# Fitting a helical minibinder to a Panacea domain

A site that mixes hydrocarbon with charge poses a chemical problem: a binder must cover the nonpolar groups without leaving polar ones buried and unpaired. Here the site lay on a bacterial antitoxin SocA-like Panacea domain-containing protein, and the binder had 63 residues in three helices.

Target sequence: MVAYRQDRINNAICYFAAEHRRRAQKPAYQTYIYKYLALFDFRILQETGRPALDIGYDAYEKGPVPRHLYDTRATHRNRCYKLVPEGENSIIIEPSKRPNLEFFSAYEIEVMNELLERFAHPWITTDDLIEATHDITAWKRAWTSRGDRDKVPMSYEDNFEGLAKKTQENLSPAEESFIVHKSLKELSA

Starting binder: GRDFKKEYFELRKLKNELLALVVKGAKAMSYEELEKSKVYLDAEQRYGNAVVDMGHAYMEWKK

In silico complex, binder last:
């Protein structure tokens, strides 16, 4: 299991929320934060083979949704941020403390900052973020295979093409590291 | 091309240390207890940083 997994999740949410509010001068809606998390997590996964957050997602038409965060959205609590209802249908994420980035490597922080530079502007909408998440390979594969369903589980493995068919010498460094990640996770299950 | 010798050496070293810790630790405690221990958290974090460093270096080289 990725070390400090829950701290990484909570502080990534807090950081994205704090920085989005500051840069875009808009509330950090929960739907924005879900897309930031997916873009961050799958980019680090694809490039390195180790997921940044190690969480489960469901593929919806409007992009990946962190399953556990969504399922507990009315009730979950933590020390890094709070969920604030806005009207009947919206939730805003408000930072409760300064984000602690010591849980992340320099490159992981660079990727979070790159996403904020791209999307944290007053003119960026939820649809812009949704459209970006449609380029995530694991989302595309899950969504294409949905049949009649309006949501389908995603997997990290689906982000790598033909992984099960590759021989050792044909693996990229990220694919090698992802196989190790899977093995360690299976030991802890 | 670039050989990644430093990155591969560090990655292999830290991977082997983490795997050895898991094998030995699983004899002494549950995996749930092991994954919360300071020894595991430190070892996995060092390994994870090396994975990210290798991935970053590889992506930069391919560009």
């Amino acid at each position: 299991m990725v070390a400090y997994r829950q701290d990484r999740i909570n502080n990534a949410i807090c950081y994205f929320a704090a920085e989005h509010r500051r840069r875009a001068q808009k509330p950090a809606y929960q739907t924005y934060i879900y897309k930031y998390l997916a873009l961050f997590d799958f980019r680090i996964l694809q490039e390195t083979g180790r997921p940044a957050l190690d969480i489960g997602y469901d593929a919806y038409e409007k992009g990946p949704v962190p399953r556990h965060l969504y399922d507990t959205r009315a009730t979950h609590r933590n020390r890094c941020y709070k969920l604030v209802p806005e009207g009947e249908n919206s939730i805003i994420i408000e930072p409760s403390k300064r984000p602690n980035l010591e849980f992340f490597s320099a490159y992981e922080i660079e990727v979070m900052n790159e996403l904020l530079e791209r999307f944290a502007h007053p003119w960026i909408t939820t649809d812009d973020l949704i459209e970006a998440t449609h380029d995530i390979t694991a989302w595309k594969r899950a969504w294409t295979s949905r049949g009649d369903r309006d949501k389908v589980p995603m997997s990290y493995e689906d982000n790598f093409e033909g992984l099960a068919k590759k021989t050792q010498e044909n693996l990229s460094p990220a694919e090698e590291s992802f196989i190790v990640h899977k093995s360690l996770k299976e030991l802890s299950a | 091309g670039r050989d990644f010798k430093k990155e591969y050496f560090e990655l292999r070293k830290l991977k082997n240390e983490l795997l050895a810790l898991v094998v030995k630790g699983a004899k002494a405690m549950s995996y749930e207890e092991l994954e919360k221990s300071k020894v595991y958290l430190d070892a996995e974090q060092r390994y994870g940083n090396a994975v990210v460093d290798m991935g970053h270096a590889y992506m930069e080289w391919k560009k």

All structures and outcomes were model predictions, with no experimental test behind them. Each candidate was built from the incumbent, the best design so far, and compared with it. Residues belong to the binder unless identified as the target's.

## 1. H56G + M59I

H56G + M59I was flagged for a large predicted loss of affinity. In helix 3, His56 had rested against target Tyr107, which glycine barely reached, while Ile59 kept methionine's contact with target Glu47. Losing the ring, or gaining a flexible glycine within a helix, may have been costly, but neither substitution was isolated. The starting design remained the incumbent.

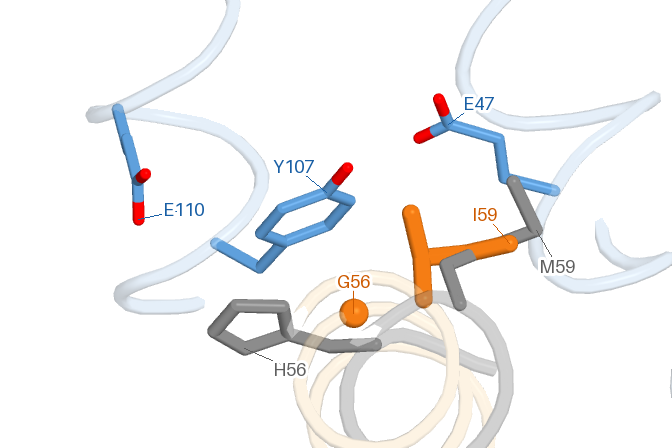
H56G + M59I near target Glu47, Tyr107 and Glu110, with old side chains gray, new ones orange and target residues blue. Only one of the repeated predictions is pictured each time, with dashes for its possible hydrogen bonds; the text goes by what most predictions agree on, which may be fewer bonds.

## 2. Y47P

The Y47P variant was predicted to bind far more weakly and was discarded. Tyr47 had packed against target Val180, whereas proline made no stable contact. The binder also shifted, losing the hydrogen bond from Tyr40 to the backbone of target Met1. Proline lacks a backbone NH and probably distorted helix 3, which carried most of the interface.

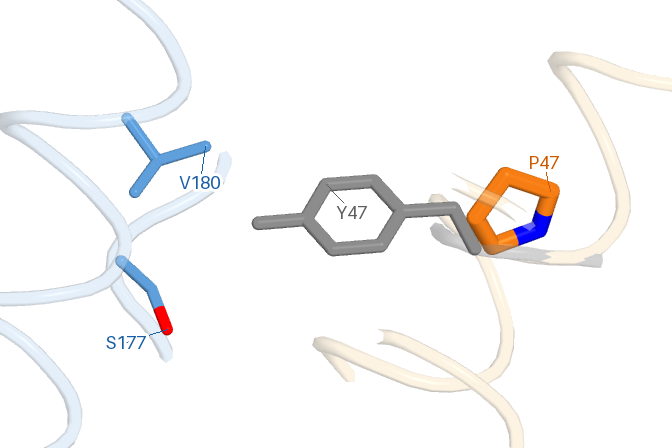
Y47P near target Ser177 and Val180.

## 3. A26I + N49H

Predicted binding improved under A26I + N49H, which became the incumbent. Asn49 in helix 3 had only grazed target Ser105; the larger histidine ring packed against it. Position 26 in helix 1 made no stable target contact before or after, although nearby Val22 now reached target Leu184. Either substitution, or both, could have supplied the gain.

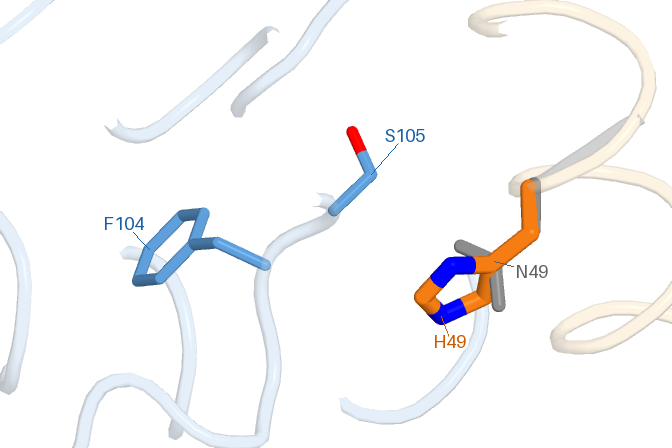
N49H near target Phe104 and Ser105.

## 4. H56D

Under H56D, computed affinity fell, and histidine was retained. Aspartate still touched target Tyr107, so contact alone was insufficient. A ring probably suited the tyrosine better than a short carboxylate did, and nearby target Glu110 may have repelled the added negative charge.

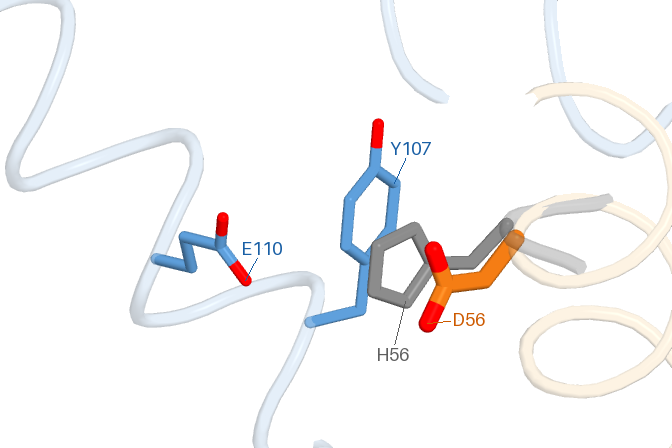
H56D near target Tyr107 and Glu110.

## 5. M59A

M59A registered as a probable neutral change in affinity and was not adopted. Alanine gave up methionine's packing against target Glu47, suggesting that this contact near the end of helix 3 was worth little. In hindsight, glycine became the likelier cause of the loss in candidate 1.

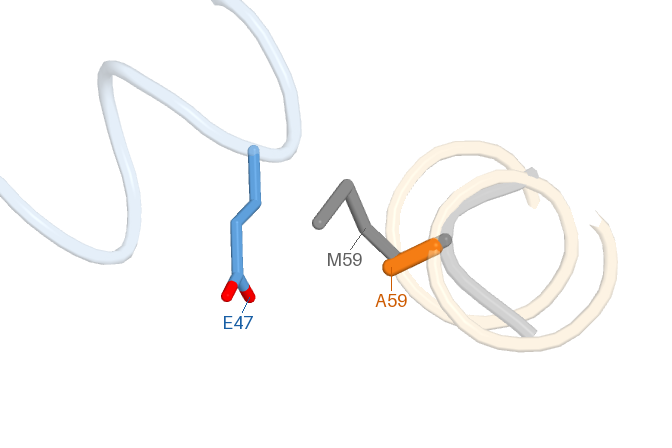
M59A near target Glu47.

## 6. H49F + H56G

The H49F + H56G variant bound more weakly than the incumbent in the model and was set aside. Phe49 extended histidine's contact with target Ser105 to target Phe103 and Phe104, but Gly56 again largely abandoned target Tyr107. Every replacement of His56 so far had accompanied a loss, which pointed to that position.

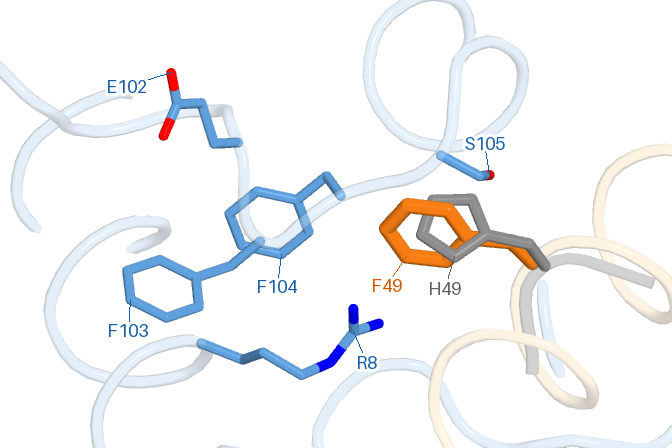
H49F near target Arg8, Glu102, Phe103, Phe104 and Ser105.

## 7. Q45L

Binding was predicted to improve with Q45L, and this candidate became the incumbent. Gln45 in helix 3 had packed against target Tyr4; leucine kept that contact and added target Phe103. A hydrocarbon side chain plausibly suited these aromatic residues better than an amide, which is costly to remove from water. Elsewhere, Leu19 and Ile26 gained packing against target Leu184, while helix 2 lost hydrogen bonds to target Met1.

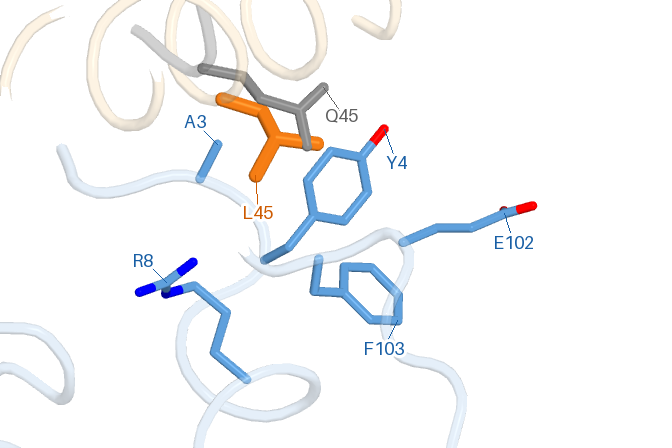
Q45L near target Ala3, Tyr4, Arg8, Glu102 and Phe103.

## 8. Y40F + L45Q

Modelled affinity declined under Y40F + L45Q, and the pair was dropped. Phe40 still packed against target Met1 but lacked the hydroxyl that had bonded to its backbone. Gln45 gave up target Phe103. Reversing the preceding gain could have explained the decline, so the hydroxyl's value remained uncertain.

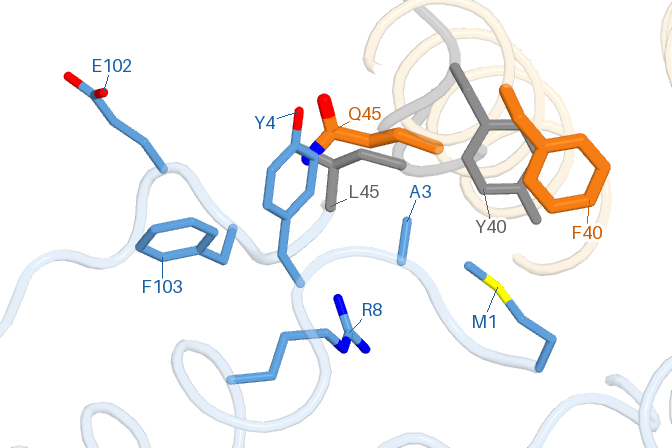
Y40F + L45Q near target Met1, Ala3, Tyr4, Arg8, Glu102 and Phe103.

## 9. Y31E + D42E

Y31E + D42E signalled little change in predicted affinity, and the incumbent stood. In helix 2, Glu31 only brushed target Met1, against which tyrosine had packed. In helix 3, the longer Glu42 lost aspartate's hydrogen bond to target Tyr4. Neither interaction appeared essential.

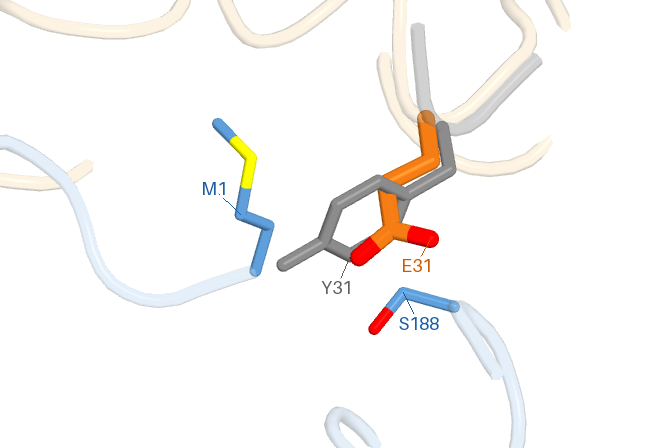
Y31E near target Met1 and Ser188.

## 10. H49Y + M59R

The H49Y + M59R variant was computed to bind on a par with the incumbent and did not replace it. His49 had by now formed hydrogen bonds to the target loop at Phe103 and Ser105. Tyrosine bonded instead to the backbone of target Glu102 and packed along the same loop. Arg59 added a salt bridge to target Glu47, perhaps too exposed to water to contribute much.

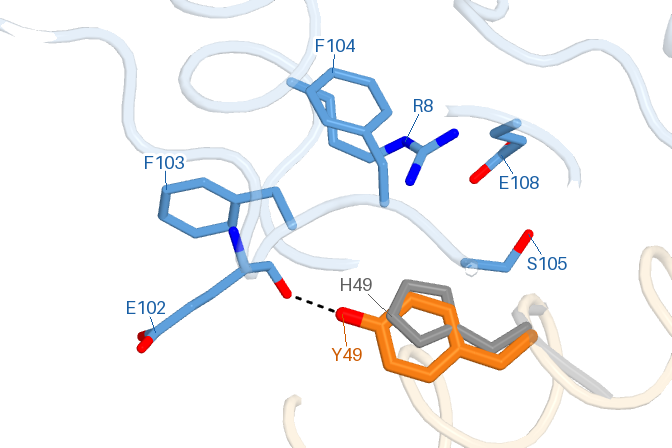
H49Y near target Arg8, Glu102, Phe103, Phe104, Ser105 and Glu108.

## 11. L41A + Y58F

Predicted binding was preserved under L41A + Y58F, leaving the incumbent in place. In helix 3, Ala41 lost leucine's contact with target Ala3 but still touched target Tyr4. Phe58 packed against target Pro173 as tyrosine had, suggesting that the hydroxyl was dispensable.

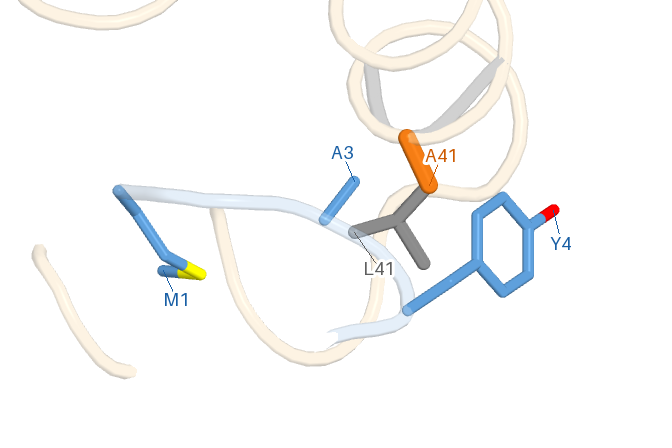
L41A near target Met1, Ala3 and Tyr4.

## 12. L41A + D53N

Under L41A + D53N, expected affinity scarcely moved, and neither substitution was kept. Ala41 again retained only target Tyr4. Asp53 in helix 3 had hydrogen-bonded to target Ser105 and the backbone of target Tyr107, both of which asparagine merely grazed. Those bonds may have done little more than replace bonds to water.

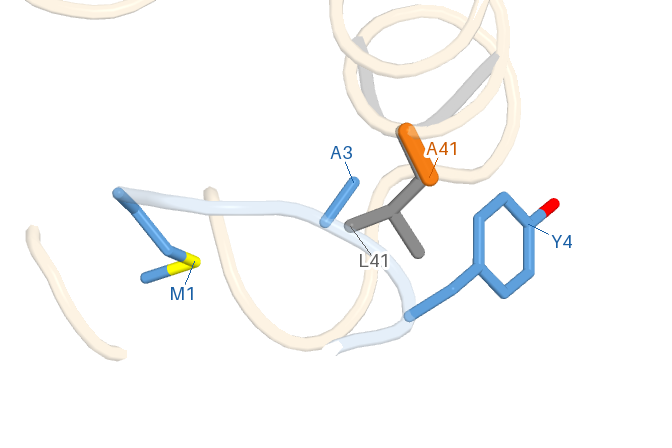
L41A near target Met1, Ala3 and Tyr4.

## 13. D42S + Y58I

D42S + Y58I drew a prediction of sharply lower affinity and was discarded. Ser42 lost the hydrogen bond to target Tyr4, Ile58 still touched target Pro173, and Ile26 lost target Leu184 and Leu187. Candidate 9 had tolerated losing the same hydrogen bond, so suspicion fell on position 58, where a flat ring may have fitted proline better than branched isoleucine. The pairing left this unproven.

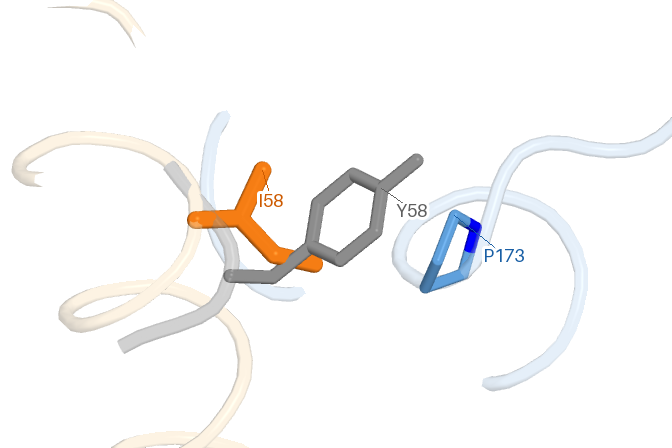
Y58I near target Pro173.

## 14. E35K + M59R

The E35K + M59R variant matched the incumbent in predicted binding and was not carried forward. Despite the charge reversal in helix 2, Lys35 packed against target Met1 as glutamate had. Arg59 touched target Glu47, this time without a salt bridge. Neither position seemed sensitive to charge.

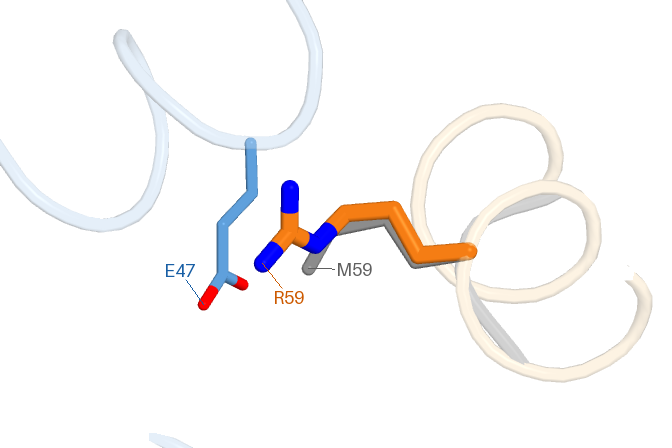
M59R near target Glu47.

## 15. L19Q

Modelled binding held steady with L19Q, and leucine stayed. Leu19 in helix 1 had packed against target Val180 and Leu184, which glutamine hardly touched. Val22 also lost target Leu184. The contacts did not explain this tolerance, but this packing apparently contributed little.

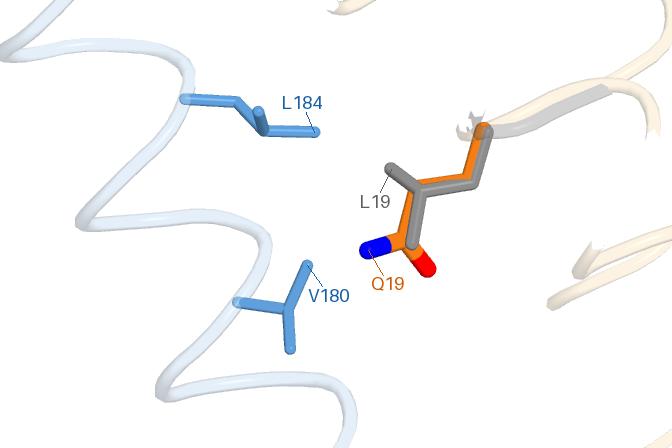
L19Q near target Val180 and Leu184.

## 16. L19V + L45Q

Predicted affinity dropped under L19V + L45Q, so the incumbent remained. The shorter Val19 lost target Val180 and only skimmed target Leu184, while Gln45 again lost target Phe103. Because position 19 had just tolerated reduced packing, the amide at 45 was the likelier cause.

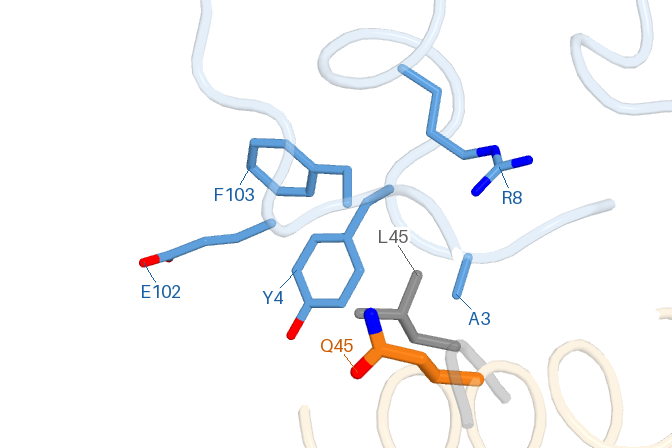
L45Q near target Ala3, Tyr4, Arg8, Glu102 and Phe103.

## 17. E44Q + L45M

E44Q + L45M came out roughly neutral for computed affinity and was not adopted. Gln44 in helix 3 lost glutamate's salt bridge to target Arg50, but kept the hydrogen bond to the backbone of target Ala3 and added one to that of target Met1. Met45, like leucine, contacted both target Tyr4 and Phe103, consistent with a preference for nonpolar side chains there.

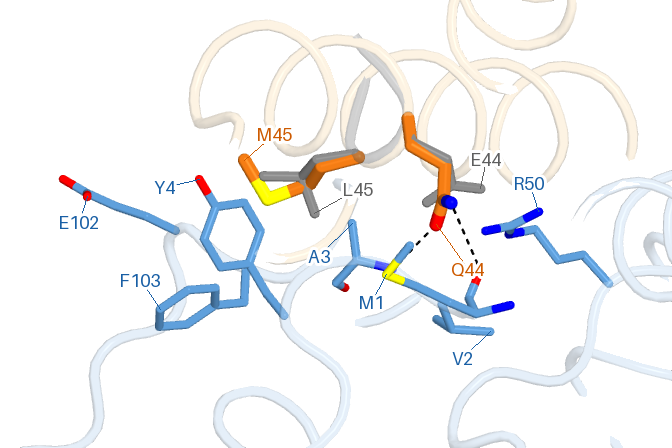
E44Q + L45M near target Met1, Val2, Ala3, Tyr4, Arg50, Glu102 and Phe103.

## 18. E35K + H49F

The E35K + H49F variant was predicted to bind about as well as the incumbent, which was retained. Lys35 still touched target Met1. Phe49 gave up histidine's backbone hydrogen bonds but packed along target Phe103, Phe104 and Ser105. Ring packing apparently sufficed, further implicating Gly56 in candidate 6.

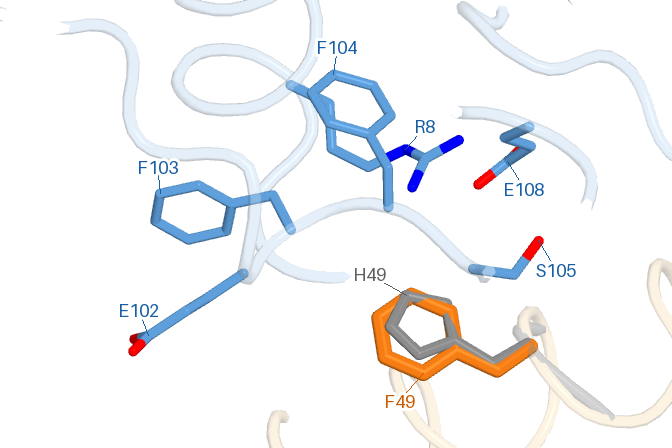
H49F near target Arg8, Glu102, Phe103, Phe104, Ser105 and Glu108.

## The resulting design

Candidate 7 was the best overall, carrying A26I + Q45L + N49H. It was predicted to bind far better than the starting design, with a confidently modelled interface.

Final binder: GRDFKKEYFELRKLKNELLALVVKGIKAMSYEELEKSKVYLDAELRYGHAVVDMGHAYMEWKK

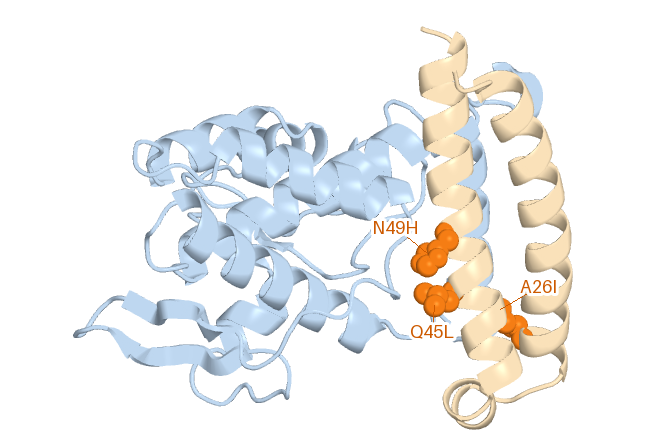
The final complex, with the target pale blue, the binder pale orange and side chains that differ from the start as orange spheres.

## What this target wants

The predictions favored packing along an intact helix 3. The clearest preferences were leucine or methionine at binder position 45, against target Tyr4 and Phe103, and histidine at 56, against target Tyr107. Evidence from paired substitutions also supported a ring at 49, along target Phe103 to Ser105, and an aromatic residue at 58, against target Pro173.

Val52 sat amid target Ile44, Thr48 and Tyr107 but was never varied. Ile26 came to lie against target Leu184 and Leu187, though its contribution was never isolated. Positions 19, 31, 35, 41 and 59 tolerated the changes tried at least once, and the salt bridges examined showed no clear benefit.

The predictions argued against proline at 47, glycine or aspartate at 56, glutamine at 45 and, less certainly, isoleucine at 58 together with serine at 42.